A phenylalanine sits on a helix of the LpdD-like chaperone-like domain-containing protein from Methanosarcinaceae, with a serine one turn before it and an arginine one turn after. That helix and the protein's first strand form the site for a 91-residue minibinder. All structures here are computed, and every effect on binding comes from how a prediction model scores the interface, with nothing measured.

The target sequence: MIQITRKVGRAELILDAKKLGNDYLLTLMGGKEHAGAVAVGVFDEKSQRASSSVISLPGHREEQIALQGARHVSKATRQTTVFIVGIHLDDITPEEIRDTISVSDEMVKSFITFYERSNNTVGEKK

The starting binder: MLRLQVESKGKNSPPVHLTVIAEPELDAKDVFESTLDVYMNIYRSKLPGASEEEIREARRRIKKKFDRGFREYERQAARGADPPEVLIKIN

A model of the two together, with the target as the first chain:
């Protein structure tokens, strides 16, 4: 499996990805580790659509990161995804919040890039 | 397990610090190529005014550094390093 780390100002965000059989467990942590939100993404073969649902702890911004990330991973992998997000920085600024959300989205897309390359052997233009 | 770091201090490229840790079942060449793609996506996002030609030229320049990094990985793997650790510096 794979772990991706990005530095975002004073924070270090760590995305860890593991397989659970054919499904995926992702965690995204930054600062004080905790379970801020847990999302489950699913893919419906009939409709060819992914959807997600989230259980979040009160007052946590991780809900949107988890919800969107789980859906994106399930769309790309066509598998179930469990995505746990916990990001906490003391006295976080509005700029730090925006950067954290942006980099979190990039990190999920980075995982999808690794997944697609591993599962796509077609000769592929750069 | 491979530990690959990509570091740019912002001299000739946007500042980035990216670390990828990949387990042995992943092909190392694919990891380097995927990491290059990831780095170039970040590069593009930090330079929204850059033309497609400028991005292609930057990719060619940066790919040379990734290719050197992969050869360093190969040397470490041949020596039995566990884990191989490679740092790619982008200026």
């Amino acid at each position: 499996m794979i772990q991706i780390t990005r530095k975002v100002g004073r924070a270090e965000l760590i995305l860890d990805a593991k397989k659970l059989g054919n499904d995926y467990l992702l965690t995204l942590m930054g600062g004080k580790e905790h379970a801020g939100a847990v999302a489950v993404g699913v893919f419906d073969e009939k409709s060819q659509r992914a959807s997600s649902s989230v259980i979040s702890l009160p007052g946590h911004r991780e809900e949107q990161i988890a919800l969107q990330g789980a859906r994106h991973v399930s769309k790309a992998t066509r598998q179930t995804t469990v995505f746990i997000v916990g990001i906490h920085l003391d006295d976080i600024t509005p700029e730090e919040i925006r950067d954290t959300i942006s980099v979190s989205d990039e990190m999920v897309k980075s995982f999808i890039t690794f997944y697609e390359r591993s599962n796509n052997t077609v000769g592929e233009k750069k | 397990m491979l530990r690959l770091q990509v570091e740019s201090k912002g001299k000739n490229s946007p500042p980035v610090h990216l670390t990828v840790i990949a387990e042995p079942e992943l092909d190392a060449k694919d990891v380097f190529e995927s990491t290059l793609d990831v780095y170039m996506n970040i590069y593009r996002s930090k330079l929204p005014g850059a033309s497609e030609e400028e991005i292609r030229e930057a990719r060619r320049r940066i790919k040379k550094k990734f290719d050197r990094g992969f050869r360093e990985y190969e040397r470490q793997a041949a020596r039995g390093a566990d884990p191989p650790e490679v740092l790619i510096k982008i200026n």

At the start, the binder's second strand and the following loop run along target Met1 to Lys7, making backbone hydrogen bonds. Its first helix faces target Ser110, Thr113, Phe114 and Arg117. In each round, a script applies a few edits to the best design so far.

## Round 1: Strand and loop

Ile21→His with Glu25→Ala is predicted to be harmful, so the starting design stays. Histidine keeps the backbone bond to target Gln3 and replaces isoleucine's packing with another hydrogen bond. Alanine gives up glutamate's bond to the backbone of target Met1. Either edit could be responsible.

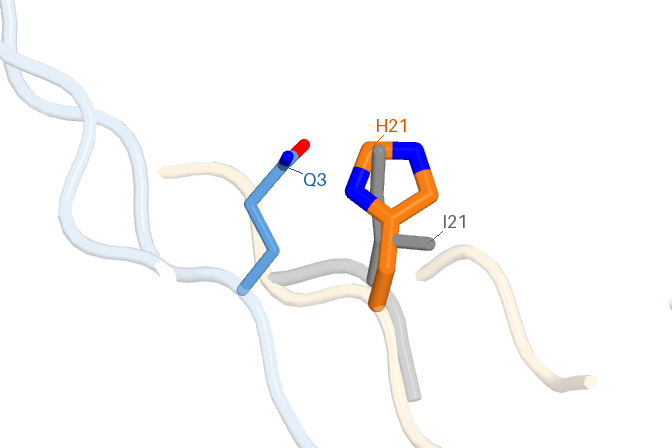
Ile21→His beside target Gln3, with the old side chain in gray, the new one in orange and the target in blue. The close-ups each come from a single predicted structure, whose polar contacts are dashed; the text goes by what most predictions agree on, which may be fewer bonds.

## Round 2: Positions 23 and 31

Glu23→His and Val31→Ile are predicted to be harmless, but bring no gain and are not kept. His23 holds the backbone bond to target Met1 without packing there, while the larger Ile31 reaches target Phe114. The binder's own Met1 gains a contact, and its Glu25 and Asp30 lose theirs. These changes may cancel out.

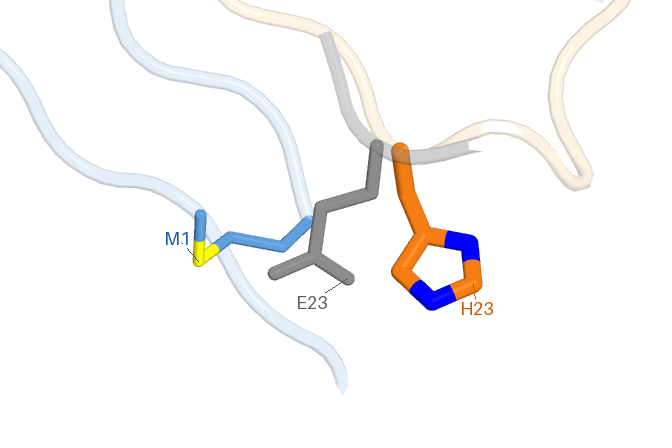
Glu23→His next to target Met1.

## Round 3: Charges along the helix

Asp30→Asn plus Ile42→Arg is inferior by the score and is dropped. Binder residue 30 moves its contact from target Arg117 to Thr121. Where Ile42 packed against target Arg6, arginine brings a like charge close. That repulsion may outweigh its new salt bridge to target Glu106, though neither edit is tested alone.

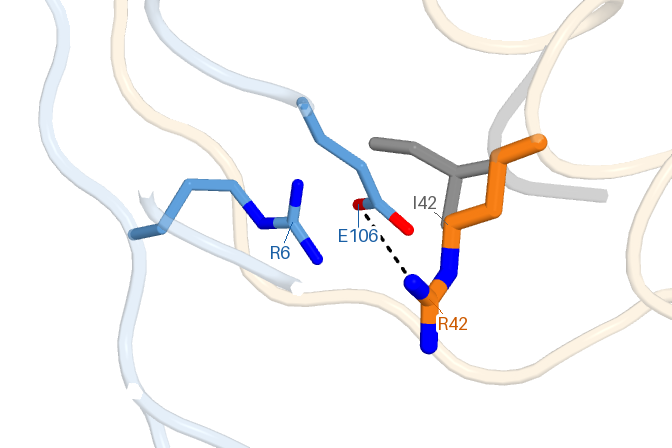
Ile42→Arg with target Arg6 and Glu106.

## Round 4: A glycine in the strand

Leu18→Gly and Thr35→Ile are predicted to be very harmful and are discarded. Leu18 rested against target Arg6, and Thr35 only grazed target Phe114. Now the model cannot place the binder reliably. Glycine removes a side chain and loosens the backbone, which could unsettle the pairing strand.

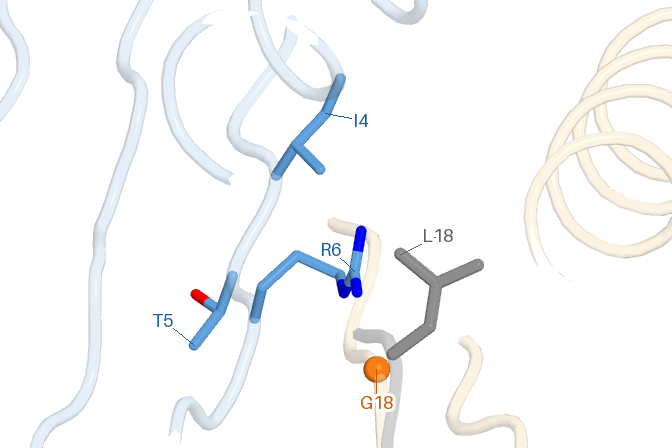
Leu18→Gly, laid onto the earlier design's pose, near target Ile4, Thr5 and Arg6.

## Round 5: A charge reversal

With Ile21→Thr and Glu33→Arg, the design is about level by the score, and the starting sequence remains. Threonine, which suits strands, keeps the backbone bond to target Gln3 but loses the packing. Arg33 still lies against target Arg117, with like charges replacing a salt bridge. That bridge therefore seems dispensable.

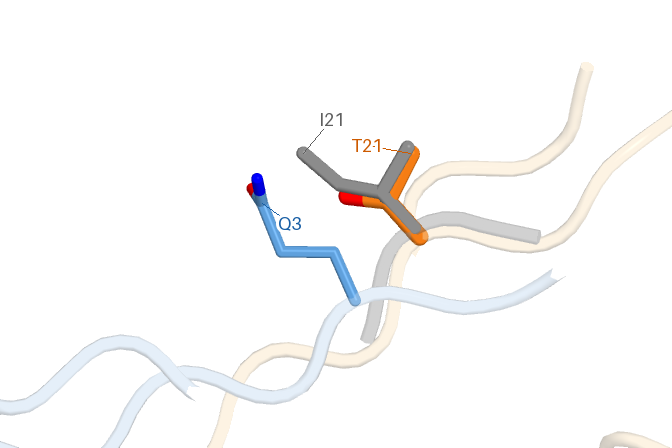
Ile21→Thr beside target Gln3.

## Round 6: Larger helix residues

Asp30→Met together with Ser34→Trp is predicted to be helpful, and this becomes the best design so far. Ser34 touched target Phe114 and hydrogen-bonded to Arg117. Tryptophan spans the site, packing against the target's strand at Ile2 and Ile4 and its helix at Ser110, Thr113, Phe114 and Arg117. It also hydrogen-bonds to target Thr113 and the Ser110 backbone.

Met30 keeps the contact with target Arg117 and adds Phe114, which binder Leu26 now reaches too, while binder Val20 and Glu25 lose their contacts. Covering more nonpolar surface probably explains the gain, with credit going to the pair.

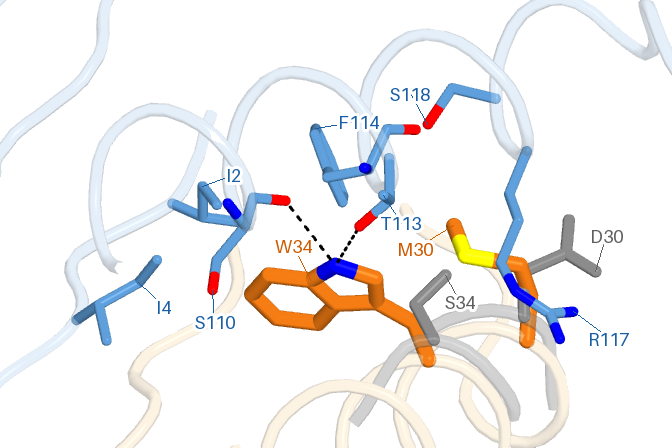
Ser34→Trp and Asp30→Met among target Ile2, Ile4, Ser110, Thr113, Phe114, Arg117 and Ser118.

## Round 7: Two valines

Glu23→Val and Ile42→Val prove far inferior by the score, and neither is kept. Glu23 packed and hydrogen-bonded at target Met1, and Ile42 leaned on target Arg6. The variant has no dependable docked position. Shortening side chains at both ends of the interface may be the cause.

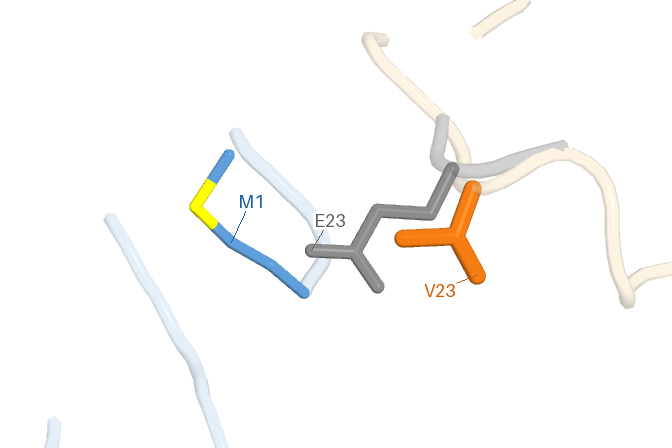
Glu23→Val near target Met1.

## Round 8: A different ring

The combination of Ile21→Thr and Trp34→Tyr is predicted to be very harmful and is rejected. The binder's placement becomes uncertain. Since Thr21 was tolerated opposite target Gln3 in round 5, suspicion falls on tyrosine, whose single ring and hydroxyl may fit poorly where tryptophan joined the target's strand and helix.

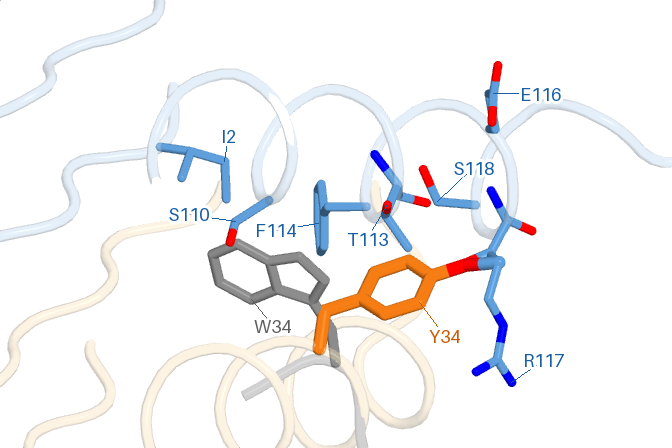
Trp34→Tyr amid target residues including Ile2, Ser110, Thr113, Phe114 and Arg117.

## Round 9: Positions 18, 19 and 33

Leu18→Phe, Thr19→Asp and Glu33→Arg are far inferior by the score and go no further. No trustworthy complex emerges. Leu18 brushed the target's strand, Thr19 paired with target Thr5, and Glu33 formed a salt bridge with target Arg117. Arg33 was tolerated earlier, so the strand edits look likelier causes, especially as aspartate generally favors strands less than threonine does.

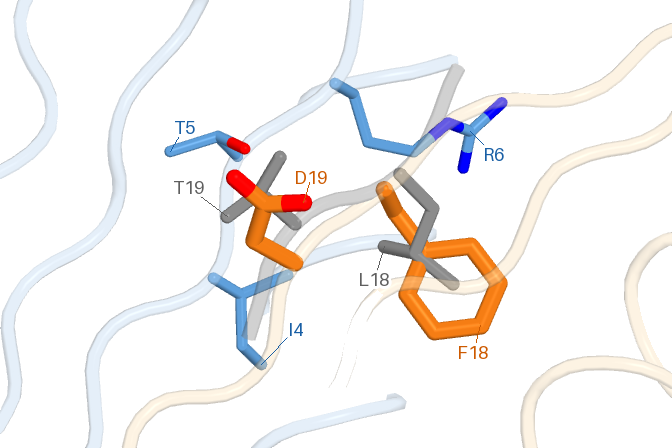
Thr19→Asp and Leu18→Phe opposite target Ile4, Thr5 and Arg6.

## Round 10: A proline in the strand

Together, Val20→Pro, Glu23→Met and Glu33→Tyr are predicted to be very harmful, so all are dropped. Val20 only skimmed target Gln3, while the glutamates engaged target Met1 and Arg117. Proline lacks a backbone NH and may distort the strand, but the new complex is too uncertain to confirm this.

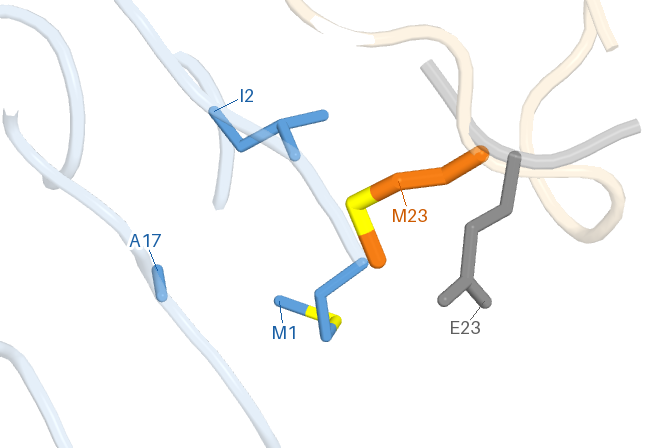
Glu23→Met, overlaid on the earlier design's pose, with target Met1, Ile2 and Ala17.

## Round 11: Positions 19, 23 and 34

Thr19→Gln, Glu23→Trp and Trp34→Arg give a design that is inferior by the score and is set aside. The backbone bonds to target Thr5 and Met1 survive. Arg34, however, reaches only target Phe114 and Arg117, and binder Leu26 and Met30 lose their packing. Binder Val38 gains some contact, while binder Lys46 nears the like-charged target Arg6. Losing tryptophan's broad coverage is a plausible cause.

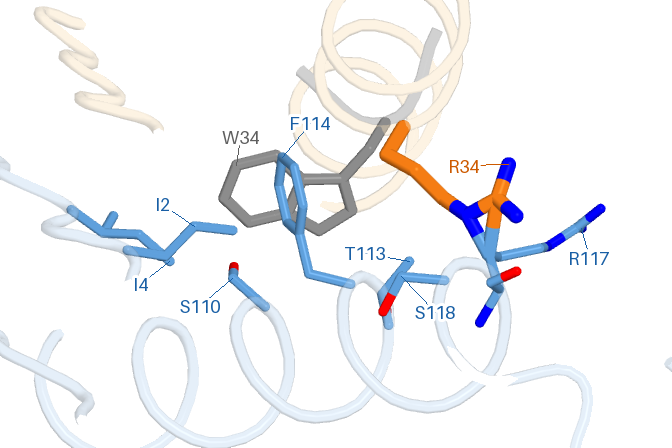
Trp34→Arg with target Ile2, Ile4, Ser110, Thr113, Phe114, Arg117 and Ser118.

## Round 12: The loop and early helix

Glu23→Leu, Leu26→Met and Met30→His are predicted to be very harmful and are not adopted. The model finds no convincing placement. Glu23 held target Met1, while Leu26 and Met30 both covered target Phe114. A more polar, less flexible histidine may suit that ring poorly, although the loop edits could matter as much.

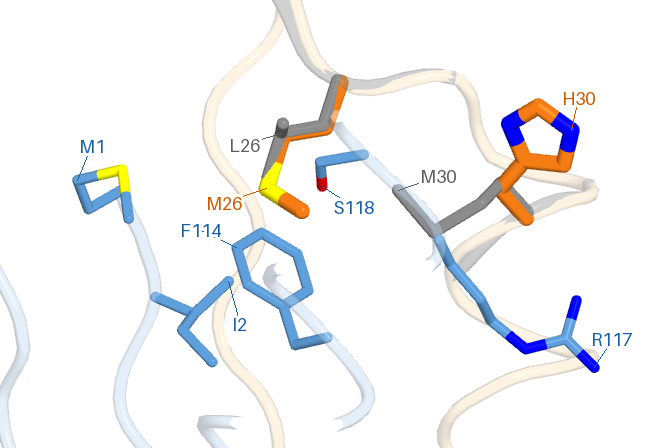
Met30→His and Leu26→Met, laid onto the earlier design's pose, near target Met1, Ile2, Phe114, Arg117 and Ser118.

## Round 13: Nonpolar swaps

Ala22→Val with Ile42→Leu is far inferior by the score, leaving the best design so far unchanged. Valine packs against target Ile2 and Phe114, where alanine hardly met the target, and leucine still touches target Arg6. Elsewhere, binder Met1 and Val20 gain contacts, Met30 leaves target Phe114, and Glu33 loses its salt bridge. These mixed changes do not explain so large a drop.

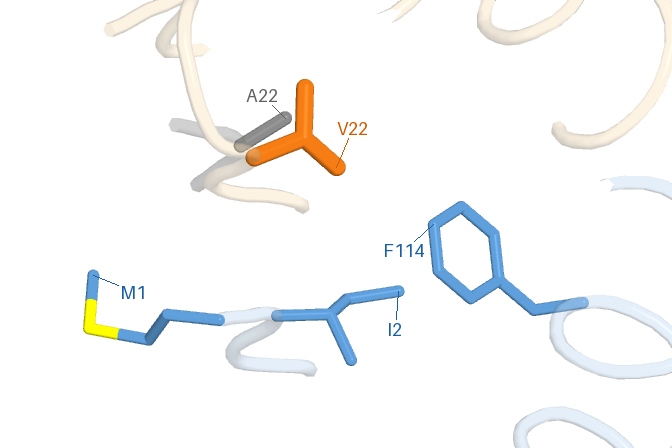
Ala22→Val beside target Met1, Ile2 and Phe114.

## Round 14: Two glutamates

His17→Glu and Val38→Glu are superior by the score, and both are carried forward. Glu17 packs against target Lys7, where histidine made a backbone bond. Glu38 retains valine's contact with target Ser110 and adds hydrogen bonds to it and Thr113. Binder Val20 regains target Ile2, and binder Glu33 loses its salt bridge. Carboxylates plausibly suit both the positive lysine and the helix's hydroxyl groups, but the two contributions cannot be separated.

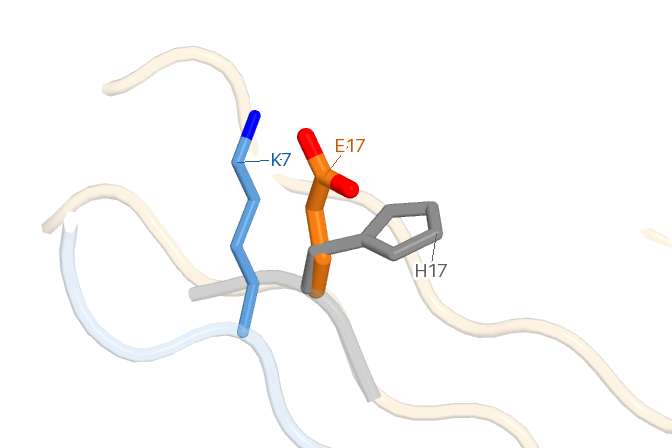
His17→Glu alongside target Lys7.

## Round 15: Positions 26, 33 and 45

Leu26→Val, Glu33→Asp and Ser45→Lys are predicted to be helpful and join the best design so far. Val26 stays against target Phe114, and Asp33 makes a backbone hydrogen bond to target Arg117, which Glu33 had only grazed. Ser45 had no lasting contact, whereas the longer, positive lysine packs against target Glu106 and forms a salt bridge. Binder Met30 also reaches target Ser118, while binder Val20 leaves target Ile2. The new charge pair is an appealing explanation, though it is not isolated.

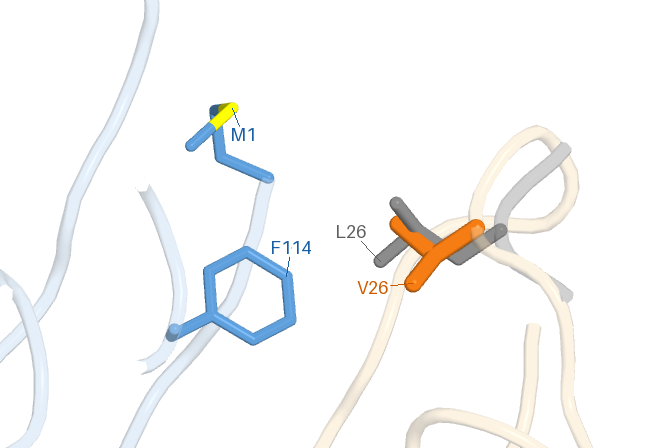
Leu26→Val with target Met1 and Phe114.

## Round 16: Positions 17, 26 and 34

A variant carrying Glu17→Leu, Val26→Ser and Trp34→Phe is far inferior by the score and is discarded. Its docking is unreliable. The edits remove a negative charge beside target Lys7, a nonpolar group on target Phe114, and tryptophan's hydrogen-bonding double ring. Any of these losses could contribute.

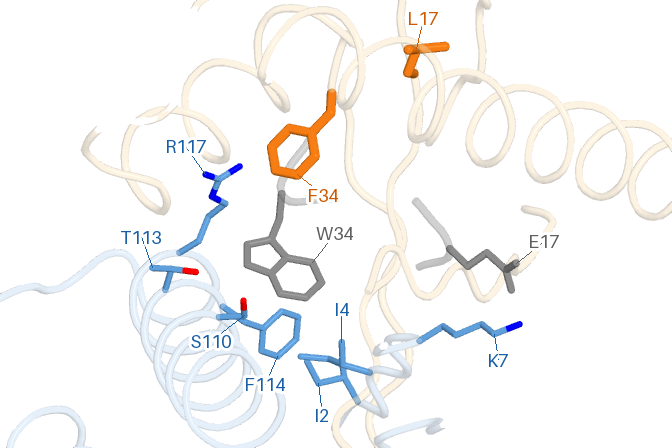
Trp34→Phe and Glu17→Leu, overlaid on the earlier design's pose, with target Ile2, Ile4, Lys7, Ser110, Thr113, Phe114 and Arg117.

## Round 17: Two alanines and a glutamate

Leu18→Ala, Asp37→Glu and Glu38→Ala are predicted to be very harmful and are not kept. The model cannot settle the binder on the target. Alanine probably cannot replace leucine's packing on target Arg6, and its side chain cannot hydrogen-bond to target Ser110 or Thr113. Lengthening Asp37 may also disturb its salt bridge with target Arg117.

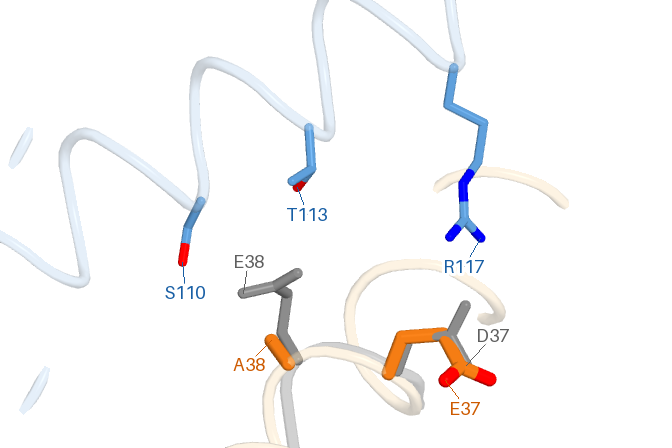
Glu38→Ala and Asp37→Glu, laid onto the earlier design's pose, facing target Ser110, Thr113 and Arg117.

## What this target wants

The overall best design comes from round 15. It carries His17→Glu, Leu26→Val, Asp30→Met, Glu33→Asp, Ser34→Trp, Val38→Glu and Ser45→Lys. It is far superior to the start by the score, and its interface is predicted with confidence.

Its sequence: MLRLQVESKGKNSPPVELTVIAEPEVDAKMVFDWTLDEYMNIYRKKLPGASEEEIREARRRIKKKFDRGFREYERQAARGADPPEVLIKIN

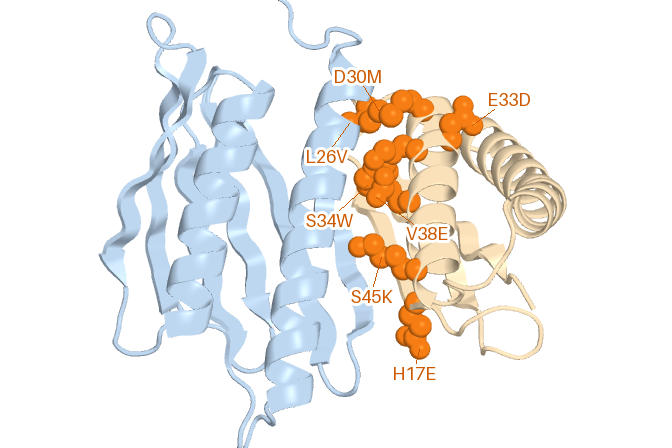
The final complex, with the target in pale blue, the binder in pale orange and side chains that differ from the start as orange spheres.

The predictions favor a tryptophan at binder position 34, spanning the target's strand and helix, with nonpolar residues at 26 and 30 covering target Phe114. Every variant that replaces this tryptophan, whether with tyrosine, phenylalanine or arginine, fares worse, though each also carries other edits.

Around that core, they favor matched polar partners: binder Glu38 for target Ser110 and Thr113, Asp37 for target Arg117, Lys45 for target Glu106, and Glu17 beside target Lys7. A salt bridge from binder position 33 appears optional.

They also favor backbone pairing from binder positions 19, 21 and 23 to target Thr5, Gln3 and Met1, with binder Leu18 and Ile42 against target Arg6. Variants with glycine, proline or aspartate in the middle of the binder's strand do poorly, as do all that change position 18 or 42, even conservatively. Those are the edits the predictions suggest avoiding, bearing in mind that each is seen only in combination.